The target is Immunity protein 8 from Rhodobacterales.

Target sequence (residues carry no prefix): MDEVTLVKTRLQAGIWEGELYVPDTATDLPEIEVTYLDQPVQGHTLTEDPERDGVWFFRFVVPSEMINDGVQTFLMTERETGRVLNSLSMIAGEGLSEDIRAEMDLLRQELDLLKRAFRRHCVETGSH

Starting antibody Fv (heavy chain H: and light chain L:, each numbered sequentially): VH: QVQLVQSGAEVKKPGSSVKVSCKASGGTFKNYYYHWVRQAPGQGLEWIGRILPKFGTTNYNQKFKGRATITADKSTSTAYMELSSLRSEDTAVYYCARGSATSPGALDYWGQGTLVTVSS VL: QIQLTQSPSSLSASVGDRVTITCSASSSVRNIYWYQQKPGKAPKAWIYYTSSLYSGVPSRFSGSGSGTDYTLTISSLQPEDFATYYCQQRNKYSLTFGGGTKVEIK

The predicted pose of the binder on its target:
Amino acid sequence: MDEVTLVKTRLQAGIWEGELYVPDTATDLPEIEVTYLDQPVQGHTLTEDPERDGVWFFRFVVPSEMINDGVQTFLMTERETGRVLNSLSMIAGEGLSEDIRAEMDLLRQELDLLKRAFRRHCVETGSH
Amino acid sequence: QVQLVQSGAEVKKPGSSVKVSCKASGGTFKNYYYHWVRQAPGQGLEWIGRILPKFGTTNYNQKFKGRATITADKSTSTAYMELSSLRSEDTAVYYCARGSATSPGALDYWGQGTLVTVSS
Amino acid sequence: QIQLTQSPSSLSASVGDRVTITCSASSSVRNIYWYQQKPGKAPKAWIYYTSSLYSGVPSRFSGSGSGTDYTLTISSLQPEDFATYYCQQRNKYSLTFGGGTKVEIK
Repeated sequence: MDEVTLVKTRLQAGIWEGELYVPDTATDLPEIEVTYLDQPVQGHTLTEDPERDGVWFFRFVVPSEMINDGVQTFLMTERETGRVLNSLSMIAGEGLSEDIRAEMDLLRQELDLLKRAFRRHCVETGSH
Repeated sequence: QVQLVQSGAEVKKPGSSVKVSCKASGGTFKNYYYHWVRQAPGQGLEWIGRILPKFGTTNYNQKFKGRATITADKSTSTAYMELSSLRSEDTAVYYCARGSATSPGALDYWGQGTLVTVSS
Repeated sequence: QIQLTQSPSSLSASVGDRVTITCSASSSVRNIYWYQQKPGKAPKAWIYYTSSLYSGVPSRFSGSGSGTDYTLTISSLQPEDFATYYCQQRNKYSLTFGGGTKVEIK
């Protein structure tokens, strides 16, 4: 129970919000990285909660140039370990048939699913 | 607003030690890294080390390991840097700086600096 | 330990000129940070994450780069931009600074 966790609180108007919990047993503050297709994406912030020690408000603004037809998945990872803390998947444009959607869920992520030591499991965001 | 206020200038003899303080205000002291950076006259910036007061974790530039000791006092919101076995080459302005939570590796806020002069 | 080499070490330019400062790393880094320092003053945080401006930094400043090669650009130099600019990187637990670039008016 000595690992950092990131819990989603809200997604609205292209802004993903969550709470980051840093345990008392940690030795360092985490470095959070947001990635899209394994490339770093800037645009997140952390704001200290003045009321709760070890709690940070996390905010990520989805870059408008990355909103395209199809599925876009962003991973929130702990930089030093590569551990995925959370993810955001969005589907834009033409809707998918139920058959294709089911197969996408089974395939999970591109063909790279098993190659990623710690690849995103963002496909389970059924908010389509 | 975040402010870092350092102790005053010091004149030291070779072979002695100096301890510079950095009092932080505005924000939760223990939740940020505090860095020490020095600048010799007419020279560039040189990183000495850092501390995270919440966990007591320190990291040092290897050049200063064994001579520099960085500590923090959470009850007074004050970070300290002690440099021992002073030489004339240690004459510099010593800065404290608070690290960023948002952009790790960035030094968001800087103290006013403390001039330490080492002369016989 | 990663070394940062800034170029040029100093430059002279006129008000209105486009000024470019380079920062070359001895090996690949994730991001470069930039600081402005005026004589007798502490450095000020200027650019973070390679290209993001701190609050209050004029829009004539920009940063770019990746891998080992990074730049800071001033699109139209102003009198208040006289300063020394330092690049900096973090590799896990250590920070290093470039040697600085002093910007002077002709």

All structures and changes in binding described here are computed, and none has been checked by experiment.

## Round 1: L:R90H

L:Arg90, in CDR-L3, forms a salt bridge with the target's Glu31. Is the binder improved by L:R90H?

Prediction: It appears not; binding worsens sharply, and the starting design remains the parent. The variant has no reliable pose. Histidine is shorter and mostly uncharged, so the likely cost is a salt bridge that this particular parent relies on.

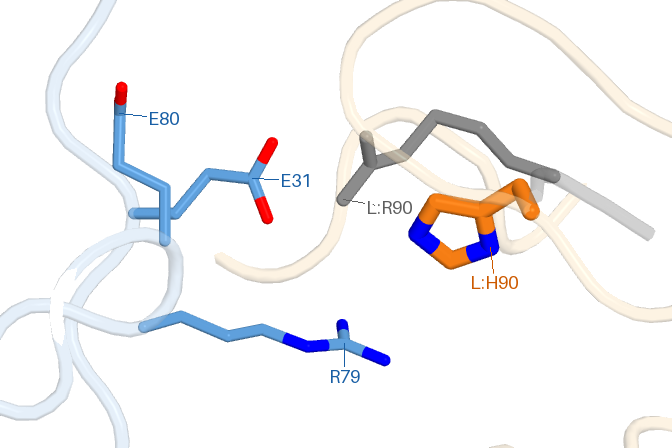
L:R90H, with the old side chain in gray, the new one in orange, and target residues Glu31, Arg79 and Glu80 in blue. These views use one predicted model apiece and draw its polar contacts as dashes; only those that persist from model to model count as bonds in the text.

## Round 2: H:N31Y, H:Y33R and H:L52Y

In CDR-H1, H:Asn31 hydrogen-bonds to Glu48 and rests against Trp56, while H:Tyr33 hydrogen-bonds to Asp28 and the Leu29 backbone. H:Leu52, in CDR-H2, lies against Asp28 and Leu29. Is it true, as a colleague thinks, that combining H:N31Y, H:Y33R and H:L52Y weakens binding?

Prediction: Yes, by a wide margin. No dependable complex emerges. Two new rings may crowd the interface while existing hydrogen bonds are lost, but no single mutation can be blamed.

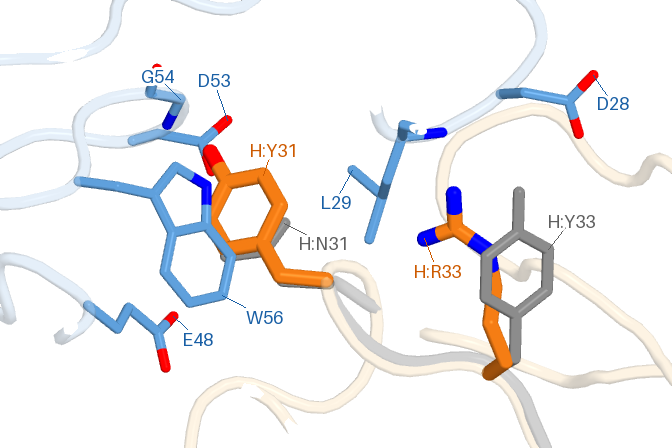
H:Y33R and H:N31Y overlaid on the parent's pose, with target Asp28, Leu29, Glu48 and Trp56.

## Round 3: H:Y33V

Besides making its two hydrogen bonds, H:Tyr33 leans on Leu29. Does H:Y33V alone strengthen the binder's hold?

Prediction: No, binding gets much weaker. The variant cannot be placed with confidence. Valine has neither the reach nor the hydroxyl of tyrosine, so it probably leaves Asp28 without this partner.

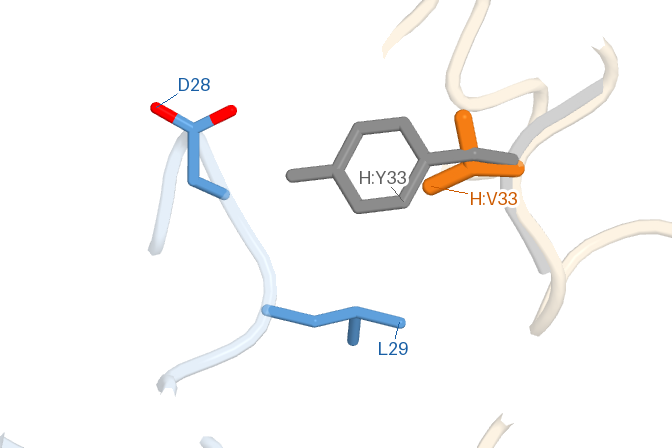
H:Y33V overlaid on the parent's pose, with target Asp28 and Leu29.

## Round 4: H:K54R

H:Lys54, in CDR-H2, makes a salt bridge with Asp53 in a target loop. You need a binder at least as good as the parent. Does H:K54R clear that bar?

Prediction: Yes, and surpasses it, becoming the new parent. H:Arg54 keeps the salt bridge, and H:Asn31 now also packs against Glu48. Arginine's broad guanidinium group may meet the carboxylate in a better geometry, though the contacts change too little to settle this.

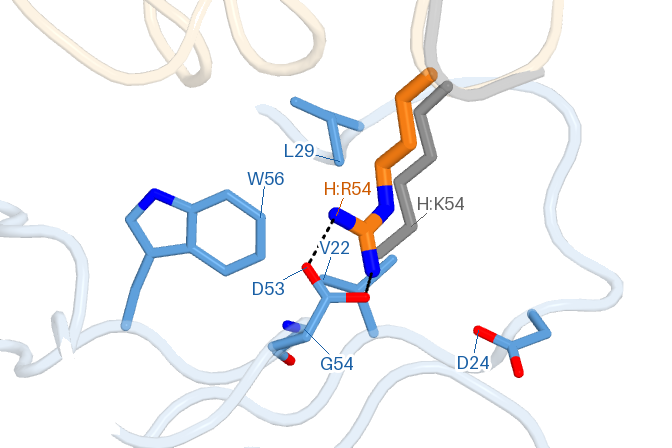
H:K54R among target residues including Asp24, Asp53 and Trp56.

## Round 5: H:A101V

H:Ala101, in CDR-H3, only grazes Trp56. Does the H:A101V variant hold the target more tightly?

Prediction: Seemingly not; its grip loosens greatly. There is no trustworthy pose to inspect. Valine branches close to the backbone, and its extra methyl groups may crowd Trp56 or distort the binder's loop.

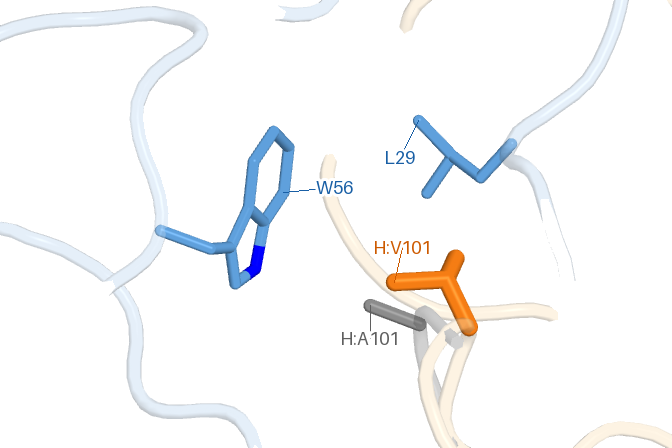
H:A101V overlaid on the parent's pose, with target Leu29 and Trp56.

## Round 6: H:R50K, H:T102N and L:N31Y

In the parent, H:Arg50 (CDR-H2) forms a salt bridge with Asp28, H:Thr102 (CDR-H3) brushes Glu31 and Leu46, and L:Asn31 (CDR-L1) just reaches Gln42. Is the binder improved by H:R50K, H:T102N and L:N31Y together?

Prediction: It appears so, and all three are carried forward. H:Asn102 sits against Thr45 and hydrogen-bonds to the Leu46 backbone, while L:Tyr31 hydrogen-bonds to Glu33 and lies against Arg79. H:Lys50 has no lasting target contact, and L:Tyr49 loses a backbone hydrogen bond with Gln42. The new bonds to the target's strands plausibly outweigh these losses, but the credit cannot be divided here.

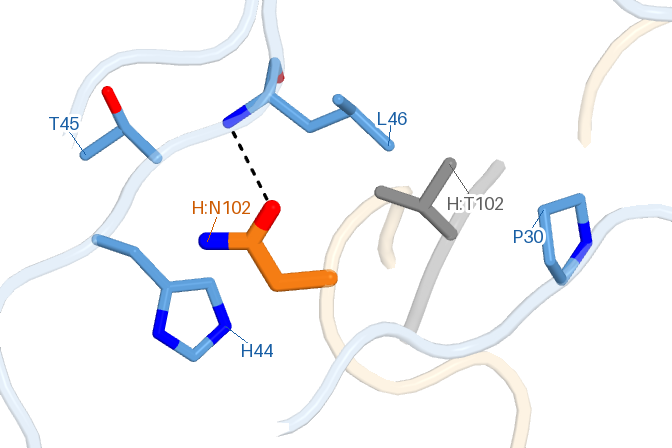
H:T102N with target Pro30, His44, Thr45 and Leu46.

## Round 7: H:N102T

H:Asn102 now meets the strand at Thr45 and Leu46. A colleague expects that restoring threonine, with H:N102T, gives poorer binding. Is that so?

Prediction: No, binding is comparable, and the parent keeps asparagine. Threonine makes only glancing contacts with Glu31, Ile32 and His44 through Leu46, while H:Phe55 shifts from Asp24 to Leu29. This suggests that the previous gain owes more to H:R50K, L:N31Y or both.

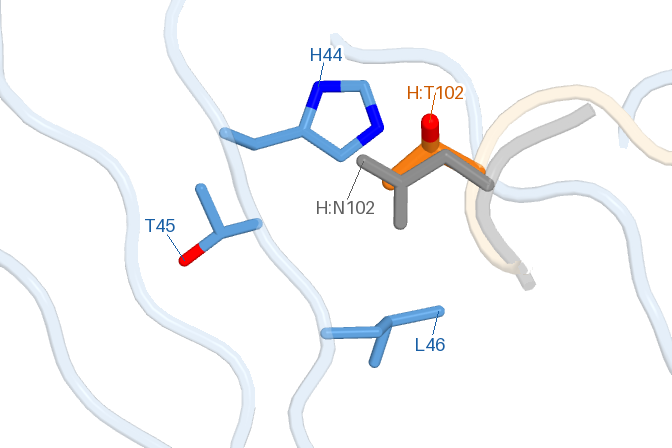
H:N102T with target His44, Thr45 and Leu46.

## Round 8: H:K30F, H:Y33F and L:R90F

H:Lys30, in CDR-H1, pairs with Asp53, and H:Tyr33 hydrogen-bonds to Asp28. L:Arg90 now forms salt bridges with Glu31 and Glu80, close to the like charge of Arg79. Do H:K30F, H:Y33F and L:R90F together strengthen the hold?

Prediction: No, binding gets far weaker. The variant finds no convincing pose. Phenylalanine offers carboxylates neither a charge nor a hydroxyl, so several acidic residues presumably lose partners at once, with each mutation's share unknown.

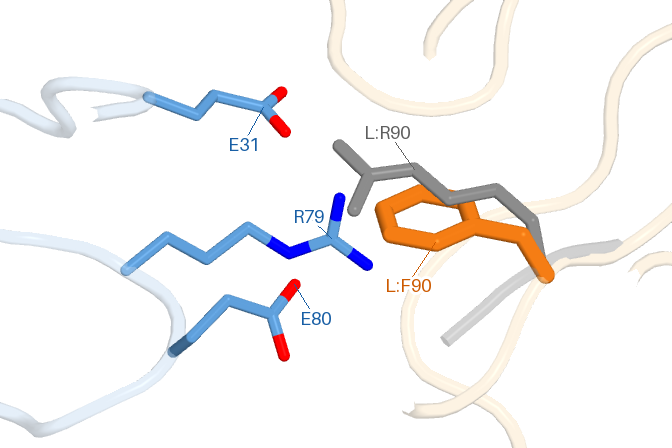
L:R90F overlaid on the parent's pose, with target Glu31, Arg79 and Glu80.

## Round 9: H:R54F

H:Arg54 holds its salt bridge with Asp53. If the requirement is to match or beat the parent, does H:R54F qualify?

Prediction: No, it falls far short. The bound arrangement becomes uncertain. Since lysine and arginine both pair with Asp53 and a neutral ring cannot, positive charge seems to be what matters here.

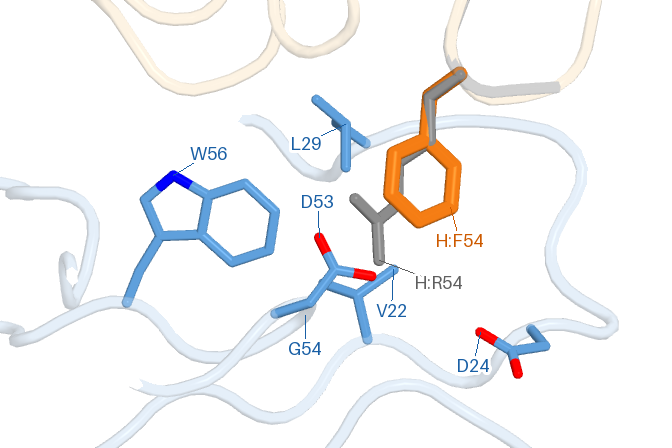
H:R54F overlaid on the parent's pose, with target Asp24, Asp53 and Trp56.

## Round 10: H:P104K

H:Pro104, in CDR-H3, rests against Glu31. Does the H:P104K variant grip the target more tightly?

Prediction: Seemingly not; its grip is much looser. No reliable pose shows whether lysine reaches Glu31. Proline restricts the backbone and may hold CDR-H3 in shape, which could be worth more than an added charge near an acid.

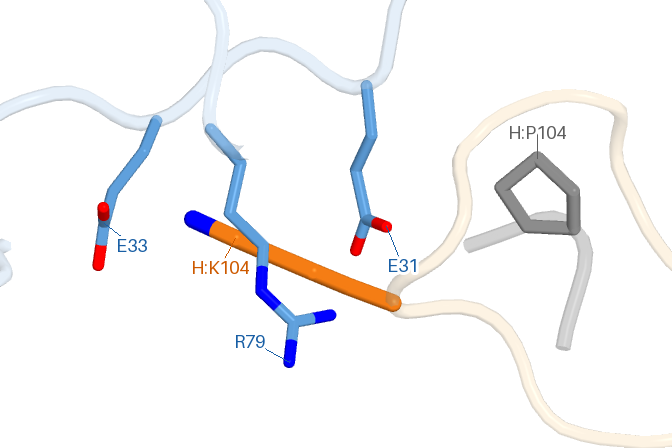
H:P104K overlaid on the parent's pose, with target Glu31, Glu33 and Arg79.

## Round 11: H:Y33A

H:Tyr33 still hydrogen-bonds to Asp28 in a target loop. Is the binder improved by H:Y33A?

Prediction: It appears not; binding worsens severely. The complex is too uncertain to read contacts from. Like valine, alanine is short and nonpolar, so it probably gives up the hydrogen bond and leaves a gap where the ring sits in the parent.

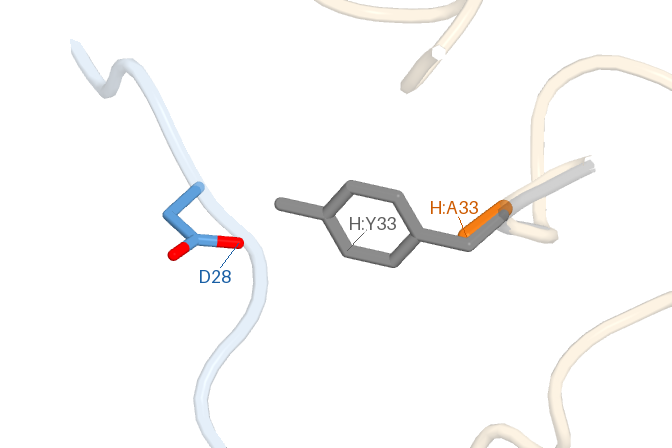
H:Y33A overlaid on the parent's pose, with target Asp28.

## Round 12: H:Y33A, H:F55S and L:R90D

H:Phe55, in CDR-H2, spreads over Val22, Asp24, Ala26, Thr27 and Asp28. H:Tyr33 bonds to Asp28, and L:Arg90 pairs with Glu31 and Glu80 near Arg79. Does combining H:Y33A, H:F55S and L:R90D give poorer binding, as a colleague suspects?

Prediction: Yes, binding is weaker. H:Ala33 makes no stable contact, and H:Ser55 reaches only Thr27, hydrogen-bonding to its backbone. L:Asp90 makes a backbone hydrogen bond with Arg79 but sits near the similarly negative Glu31. Elsewhere, H:Tyr32 gains packing against Glu48 and Trp56, H:Arg54 adds a salt bridge to Asp24, and H:Asn31 loses its packing against Glu48.

Lost aromatic contacts and charge repulsion are plausible costs. The drop is milder than with H:Y33A alone, which the contacts do not clearly explain.

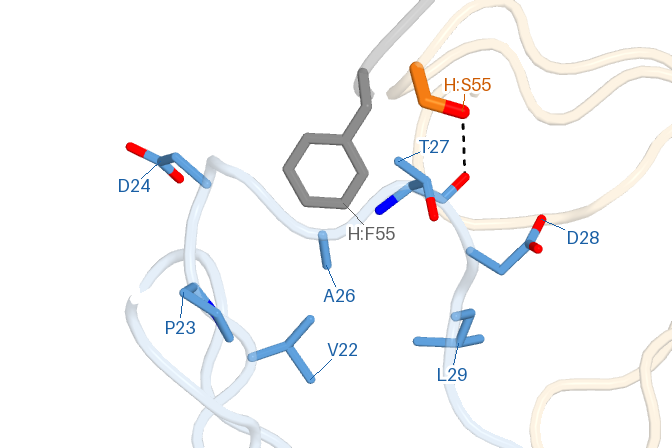
H:F55S with target Val22, Asp24, Ala26, Thr27 and Asp28.

## Round 13: L:R90H

L:Arg90 sits among mixed charges, attracted by Glu31 and Glu80 and opposed by Arg79. You need to equal the current parent at least. Does L:R90H clear that bar?

Prediction: Yes, and surpasses it, so this variant becomes the parent. L:His90 hydrogen-bonds to Glu31 and makes a backbone hydrogen bond with Arg79. L:Tyr31 gains packing against Glu33, while H:Phe55 loses touch with Asp24.

Histidine may satisfy Glu31 without repelling Arg79. The same mutation fares very poorly in round 1, so its effect depends on the mutations adopted since. Perhaps L:Tyr31 anchors the light chain enough to make the salt bridges dispensable, though no variant isolates this.

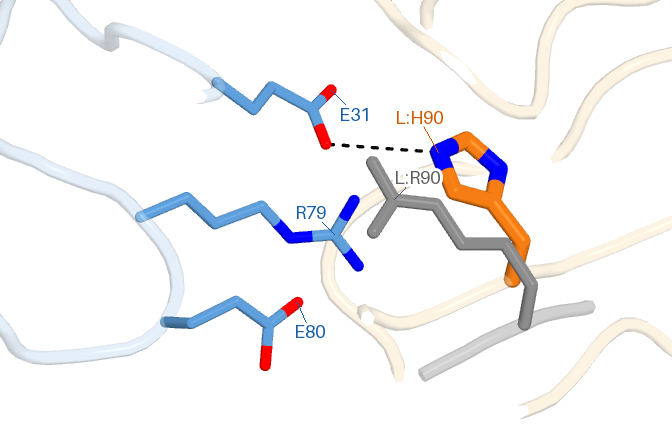
L:R90H with target Glu31, Arg79 and Glu80.

## Round 14: H:N31I

H:Asn31 nestles against Glu48 and Trp56, both on strands, and hydrogen-bonds to the glutamate. Does the H:N31I variant hold on more tightly?

Prediction: Seemingly not; its grip loosens drastically. No credible pose results. Isoleucine's side chain cannot donate a hydrogen bond, and it would likely press a branched, nonpolar group against the Glu48 carboxylate.

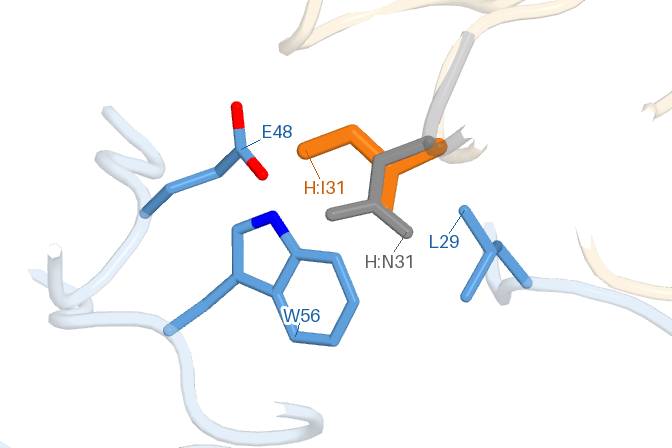
H:N31I overlaid on the parent's pose, with target Leu29, Glu48 and Trp56.

## Round 15: H:S103G

H:Ser103, in CDR-H3, hydrogen-bonds to Glu31. Does H:S103G strengthen the binder's hold?

Prediction: No, binding gets weaker, and serine stays. Glycine only skims Glu31. L:His90 gains a hydrogen bond to Arg79, but H:Asn102 loses one to the His44 backbone, and packing is lost between H:Thr28 and Glu48 and between L:Arg30 and Glu33. The missing hydroxyl and a more flexible loop may both contribute.

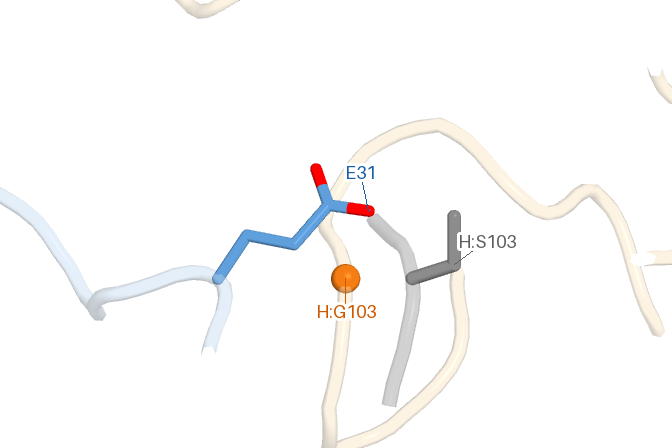
H:S103G with target Glu31.

## What this target wants

The best design is the round 13 variant, carrying H:R50K, H:K54R, H:T102N, L:N31Y and L:R90H. It is predicted to bind far better than the start, with a confidently modelled interface.

Final sequence: VH: QVQLVQSGAEVKKPGSSVKVSCKASGGTFKNYYYHWVRQAPGQGLEWIGKILPRFGTTNYNQKFKGRATITADKSTSTAYMELSSLRSEDTAVYYCARGSANSPGALDYWGQGTLVTVSS VL: QIQLTQSPSSLSASVGDRVTITCSASSSVRYIYWYQQKPGKAPKAWIYYTSSLYSGVPSRFSGSGSGTDYTLTISSLQPEDFATYYCQQHNKYSLTFGGGTKVEIK

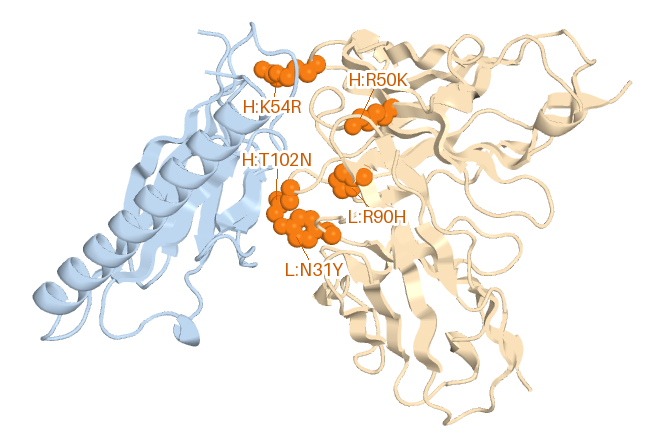
The whole final complex, with the target in pale blue, the binder in pale orange and side chains that differ from the start as orange spheres.

The predictions favor a binder that meets this acidic surface with well-placed hydrogen-bond donors: H:Tyr33 for Asp28, H:Asn31 for Glu48 and H:Ser103 for Glu31. Asp53 pairs with positive side chains at H:30 and H:54, with arginine preferred at the latter. H:Phe55 covers the loop from Val22 to Leu29 and L:Tyr31 engages Glu33, though neither position is tested alone.

In CDR-H3, the predictions favor a small residue at H:101 and proline at H:104, while H:102 accepts asparagine or threonine. At L:90, between Glu31 and Arg79, they favor arginine in the starting design and histidine once the other four mutations are present.

They argue against putting nonpolar side chains in place of the carboxylates' partners, adding bulk beside Trp56, and trading the CDR-H3 proline for a positive charge simply because an acid lies nearby.